# Swapping side chains on a minibinder against an MmcQ/YjbR family protein

The starting design is a 69-residue helical minibinder that lays its first helix across the target, an MmcQ/YjbR family DNA-binding protein. Every structure and effect on binding described here is computed, not measured.

Target sequence: MHIEEYRDYCLSFPHTSEEFPFDEKTLVFKVAGKMFALTDVEEFGRVNLKCDPEEAIQLREQFPAVTAGYHMSKKHWNTVEVNGGVSDELIREWIKDSYDLVVQSLTKKLRGELGL

Starting binder: SDEAEEEELLMMAIFFYNSRLEKMRRILPGLSEEKIKEIVLSMLREFLHRQANGKMADKVFEKYKERLQ

The predicted pose of the binder on its target:
Amino acid sequence: MHIEEYRDYCLSFPHTSEEFPFDEKTLVFKVAGKMFALTDVEEFGRVNLKCDPEEAIQLREQFPAVTAGYHMSKKHWNTVEVNGGVSDELIREWIKDSYDLVVQSLTKKLRGELGL
Amino acid sequence: SDEAEEEELLMMAIFFYNSRLEKMRRILPGLSEEKIKEIVLSMLREFLHRQANGKMADKVFEKYKERLQ
């Protein structure tokens, strides 16, 4: 997976945006103001995705390419090595799971207002 | 809500602190770990004040600082 493919897929979901909130190299994708995906644009090779805490542990045990979230809460975030022996289709599934998890954390009122 | 904003700012604080700590260790290898952490905490406070109003920024800063203990 290349950085443009990652970016385009993250932005394909409703009400998403991108920004550099921390520095010039950390690209962050948000839905309704909340982060669901991020990466380093200067050295693209790993992506941070939000994950259910129990599933995060299971994925780290099952996939060598999956480690505890780099610079993130280790409970809620995984880091995925994009060329680490997992398919692009599986990475896309995990991106969608991260997006869905963040959407589920929104209030019912806000979800209704956004059509989510 | 203030609770949702606080939670998101805490997530952002974690990333900011860890990424700056890693960078400062690399570019200031002669400083003690304690001094580097003090510098990064000062930077974090300034970052949080750019992200939110002063009351929320101070609340998140103090919460994050307690977690580092």

Early in that helix, binder E8 meets target K34 and M35, and binder M11 lies against target K50 and H76. In the middle, binder M12, F15 and F16 gather around target F22, joined by F47 from the binder's second helix, while binder R20 forms a salt bridge with target D23. Binder I14, F15, N18, S19 and E22 line the target's Y70 to M72 loop.

Each mutant carries one swap in the binder and is compared with the parent sequence, meaning the best design so far.

## Mutant 1: I14Y

Binder I14 rests against target M72. With tyrosine here, the modelled interface deteriorates sharply. The ring contacts target Y70 and H71 instead, and the binder shifts: its E3 and E7 reach the target, while its E8, M11 and M12 lose packing against target K34, H76 and P21, respectively. The larger side chain probably cannot fit without displacing the helix.

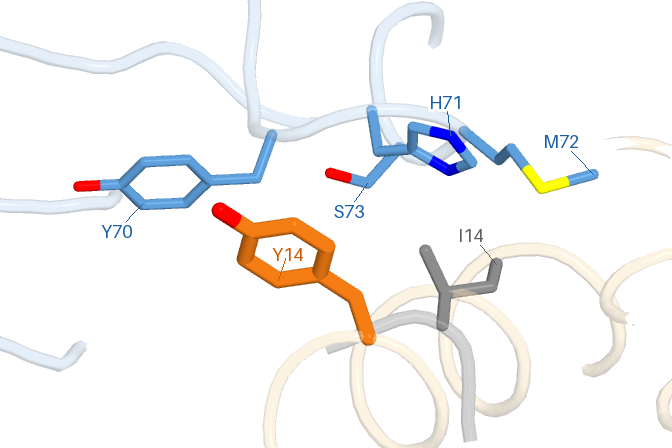
I14Y beside target Y70, H71, M72 and S73, with the old side chain gray, the new one orange and target residues blue. Only one of the repeated predictions is pictured each time, with dashes for its possible hydrogen bonds; the discussion ignores those that don't recur across predictions.

## Mutant 2: F15S

Binder F15 touches target F22, T26, H71 and M72, and shares a backbone hydrogen bond with that histidine. The predicted effect of serine is strongly negative, and the binder can no longer be placed reliably. A small hydroxyl side chain presumably leaves the space between two target loops unfilled.

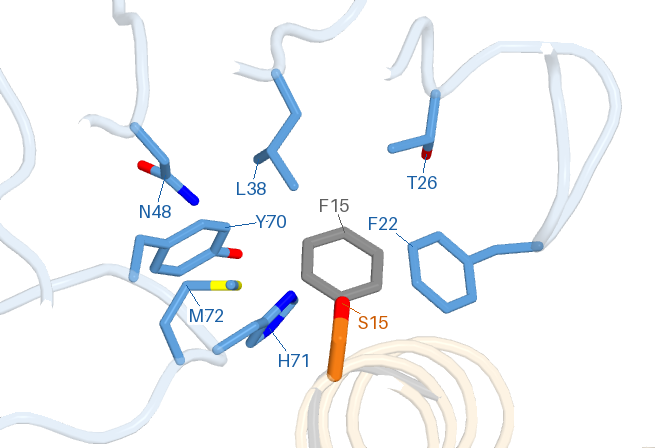
F15S laid onto the parent's pose, with target F22, T26, H71 and M72.

## Mutant 3: E3A

E3, near the binder's N-terminus, has no lasting contact with the target. Swapping in alanine leaves the prediction essentially unchanged. Alanine finds no partner either, so this charge seems dispensable.

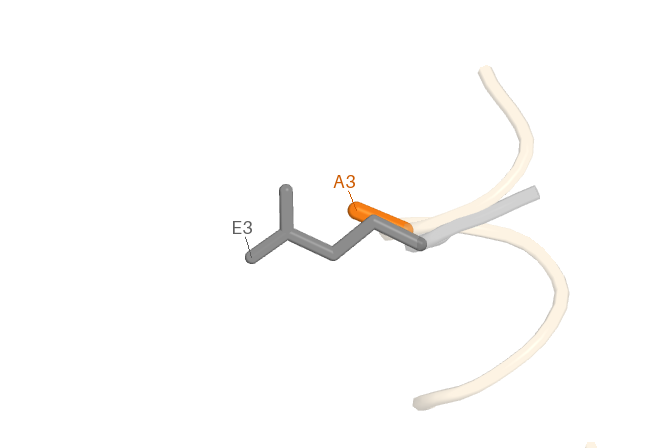
E3A, with no target residue close enough to be drawn.

## Mutant 4: F15K

Lysine replaces the binder ring that sits between target F22 and H71. This mutant comes out far behind in the prediction, with no dependable docking position. Lysine has length, but it likely makes a poor substitute because it lacks a flat face and brings charge into a largely nonpolar site.

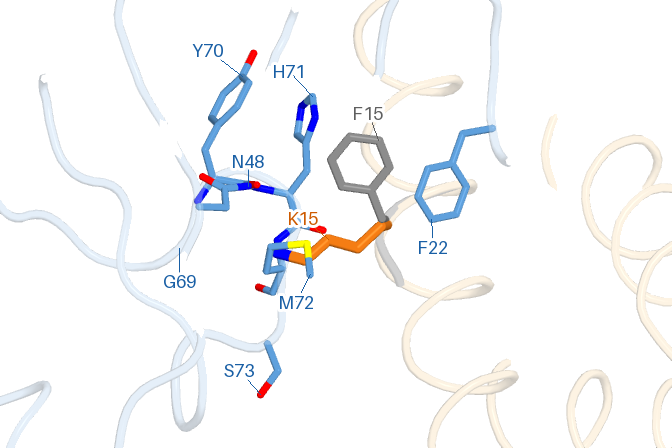
F15K overlaid on the parent's pose, near target F22, N48, H71 and M72.

## Mutant 5: E8N

Binder E8 leans on target K34 and hydrogen-bonds to the backbone of target M35. With asparagine, the modelled interface deteriorates. N8 keeps both interactions and adds a hydrogen bond to the backbone of target G33. Elsewhere, binder F15 gains target L38, and binder E22 stops packing against target H71. These contacts do not clearly explain the drop, though losing a negative charge near target lysines may contribute.

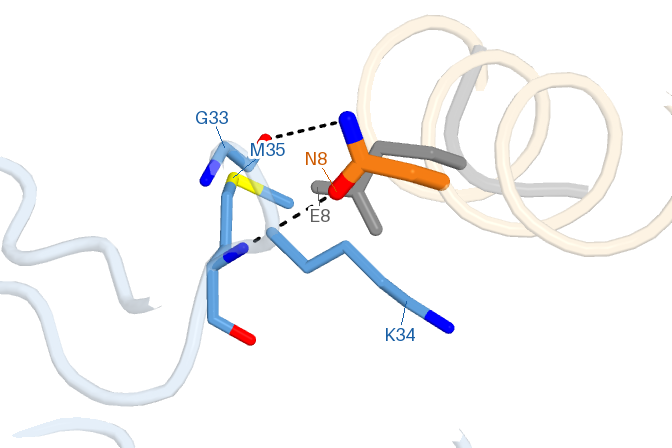
E8N next to target G33, K34 and M35.

## Mutant 6: M12I

Binder M12 nestles among target P21, F22 and M35. Isoleucine has a large negative predicted effect. It retains target F22 and M35 but loses P21, while binder F47 picks up that proline and binder F15 reaches target L38. With so much packing preserved, the size of the loss is hard to explain; methionine's longer, flexible chain may simply fit better.

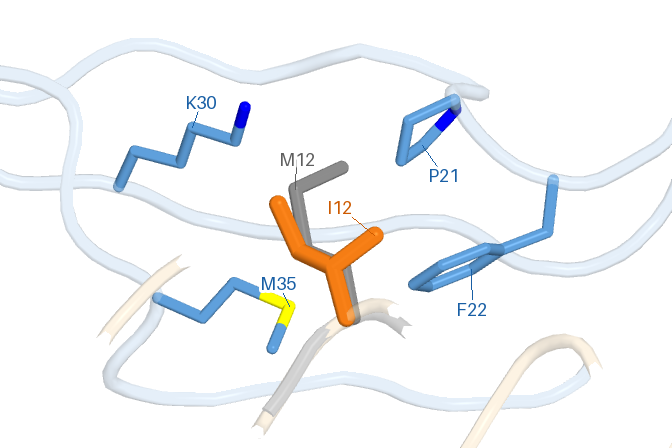
M12I among target P21, F22, K30 and M35.

## Mutant 7: F15D

Aspartate takes the place of the binder phenylalanine that contacts target F22, T26, H71 and M72. The modelled interface deteriorates badly, and no trustworthy arrangement emerges. As with serine and lysine, lost ring packing is the likely cause, perhaps compounded by the cost of burying a carboxylate.

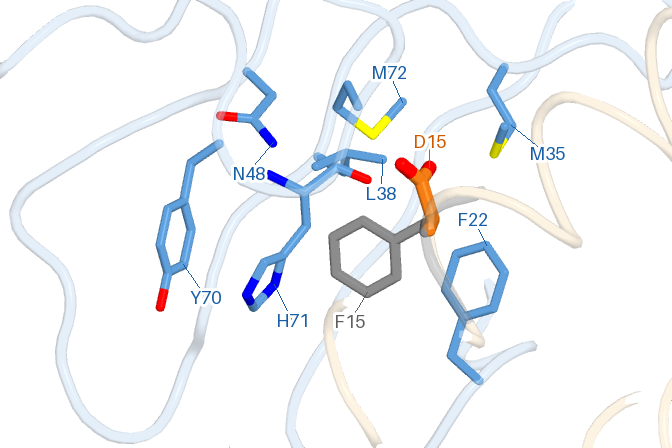
F15D placed on the parent's pose, with target F22, L38, H71 and M72.

## Mutant 8: E8K

This swap reverses the charge of binder E8, which sits against target K34 and the M35 backbone. The mutant falls far behind in the prediction, and its placement becomes uncertain. Repulsion from target K34 is a plausible reason, and a lysine side chain also cannot accept a hydrogen bond.

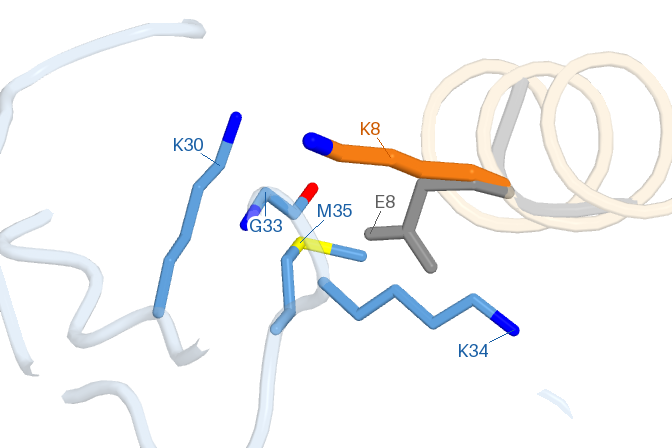
E8K superimposed on the parent's pose, beside target K30, G33, K34 and M35.

## Mutant 9: I14V

Valine trims one carbon from binder I14, the neighbor of target M72. The predicted effect is strongly negative. No reliable pose remains, so contacts cannot explain why so small a change costs so much. Taken with the tyrosine result, it suggests a narrow size tolerance.

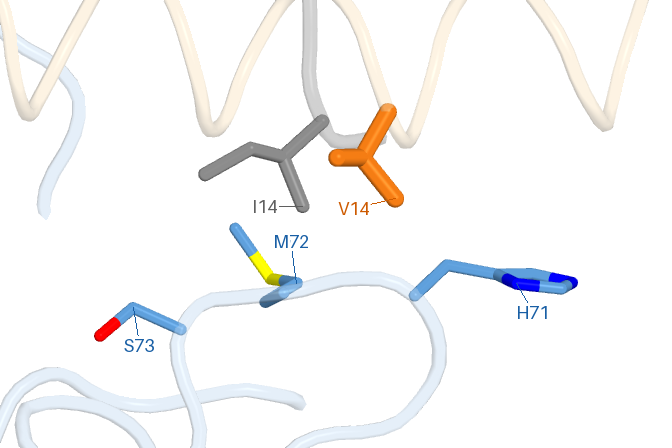
I14V near target H71, M72 and S73.

## Mutant 10: M11L

Binder M11 lies along target K50 and H76. Leucine comes out about level in the prediction and is not kept. It contacts target M35, M72 and W77 instead, while binder F15 loses its backbone hydrogen bond to target H71. The gains and losses may roughly cancel.

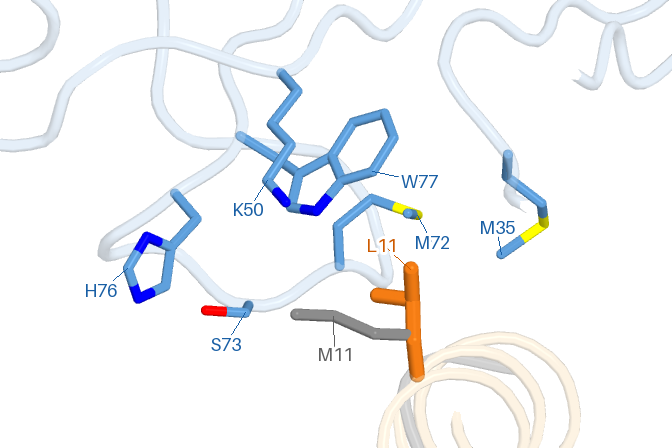
M11L with target M35, K50, M72, H76 and W77.

## Mutant 11: N18Y

Binder N18 touches target H71 and hydrogen-bonds to its backbone. With tyrosine, the modelled interface deteriorates severely, leaving the binder without a well-defined position. The bulky ring probably lacks room so close to the target loop.

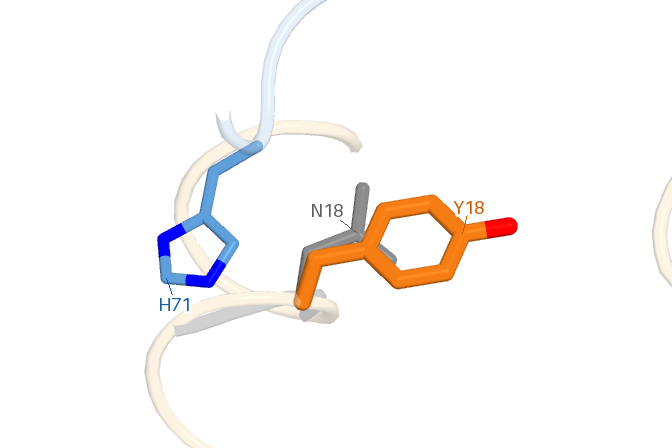
N18Y laid onto the parent's pose, beside target H71.

## Mutant 12: K37E

K37, on the binder's second helix, makes no consistent target contact. Reversing its charge has a neutral predicted effect, so the starting design remains the parent sequence. E37 also stays out of the interface, which probably explains the indifference, although binder F15 gains a contact with target L38.

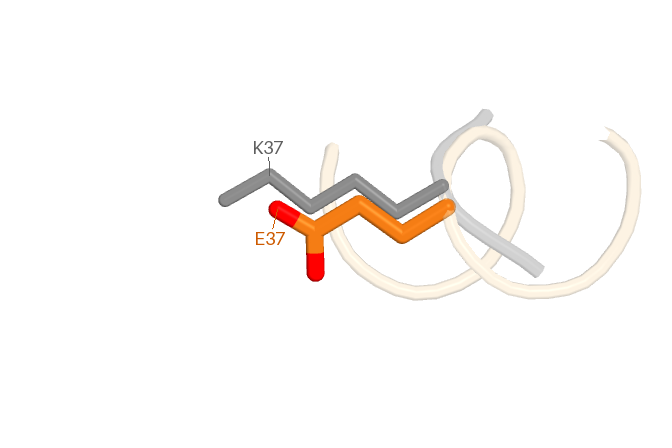
K37E, with no target residue near enough to show.

## Mutant 13: E8W

Tryptophan replaces the binder glutamate that meets target K34 and the M35 backbone. The mutant lands far behind in the prediction and has no convincing docked arrangement. A large indole seems poorly suited to a spot where glutamate and asparagine both hydrogen-bond to the target backbone.

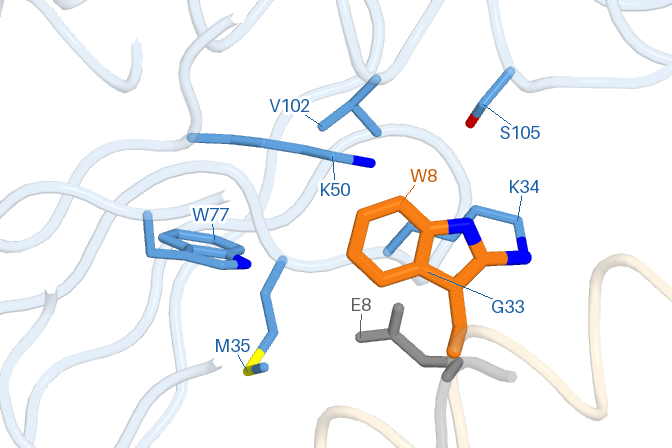
E8W with target G33, K34, M35, K50 and W77.

## Mutant 14: M11D

Aspartate replaces binder M11, which contacts target K50 and H76. The modelled interface improves, and M11D becomes part of the parent sequence. D11 forms a salt bridge with target K50 and a hydrogen bond to target W77, while binder S19 loses touch with target H71. Methionine and leucine offer only packing here, whereas a carboxylate can pair with both the lysine's charge and the indole NH, which likely explains the gain.

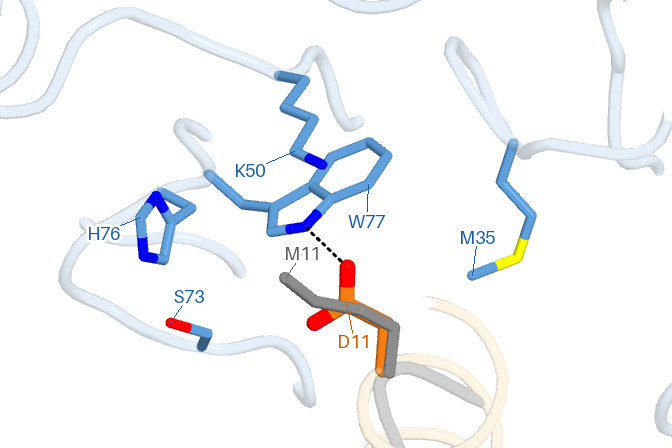
M11D among target M35, K50, S73, H76 and W77.

## Mutant 15: E8N

In the parent sequence carrying D11, binder E8 still touches target K34 and bonds to the M35 backbone. The predicted effect of asparagine is now positive, and the swap is carried forward. N8 preserves both interactions. Binder E7 gains a salt bridge with target K50, and binder A4 and D11 settle against target K34 and W77, respectively, although binder N18 loses its hydrogen bond to target H71.

The same swap is unfavorable alongside M11, so its value depends on position 11. One possibility is that D11 supplies the negative charge this region needs, and removing the acid one turn away then eases repulsion within the helix.

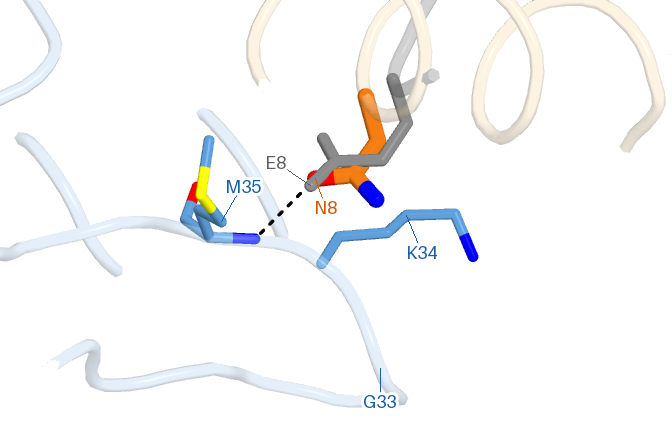
E8N beside target G33, K34 and M35.

## Mutant 16: A4I

Binder A4 now sits against target K34. Isoleucine comes out far behind in the prediction and is dropped. It keeps that contact and reaches target S105, L106 and T107, while binder E22, far along the helix, loses its packing with target H71. The extra bulk may tilt the helix, though the contacts alone do not account for so large a loss.

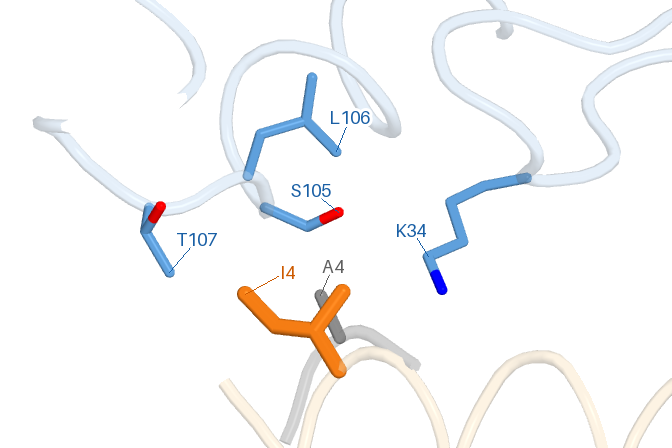
A4I with target K34, S105, L106 and T107.

## What this target wants from a binder

The best design overall is E8N/M11D, which comes out far ahead of the start in the prediction and has a confidently modelled interface.

Final binder: SDEAEEENLLDMAIFFYNSRLEKMRRILPGLSEEKIKEIVLSMLREFLHRQANGKMADKVFEKYKERLQ

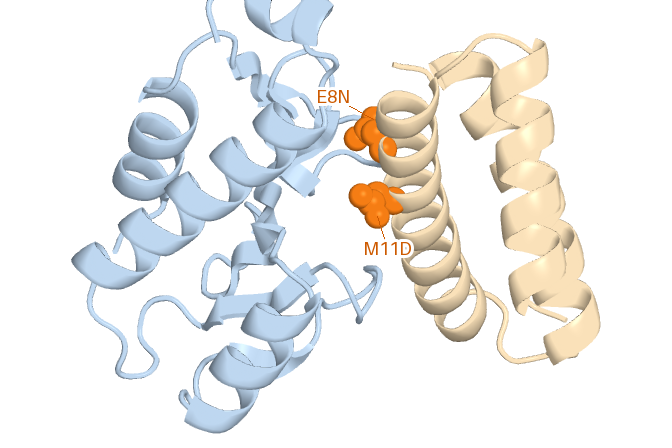
The whole final complex, with the target pale blue, the binder pale orange and the E8N/M11D side chains as orange spheres.

The predictions favor a helix with a closely fitted hydrophobic center. Binder F15 spans target F22, T26, L38, H71 and M72, and none of the polar or charged replacements tried can stand in for it. Methionine is preferred at binder position 12, against target P21, F22 and M35, and isoleucine at 14, against target M72 and S73. Even conservative swaps at those two positions carry heavy predicted costs. Binder F16, R20, E22 and F47 also make contacts, but their preferences are untested.

Beside that center, the predictions favor short polar side chains: aspartate at binder position 11 for target K50 and W77, and asparagine at 8 for the target M35 backbone, provided that aspartate is present. They disfavor lysine at binder position 8 and added bulk at 4, 8, 14 or 18, even where it creates new contacts. The charge changes tried outside the interface, at binder positions 3 and 37, make little predicted difference.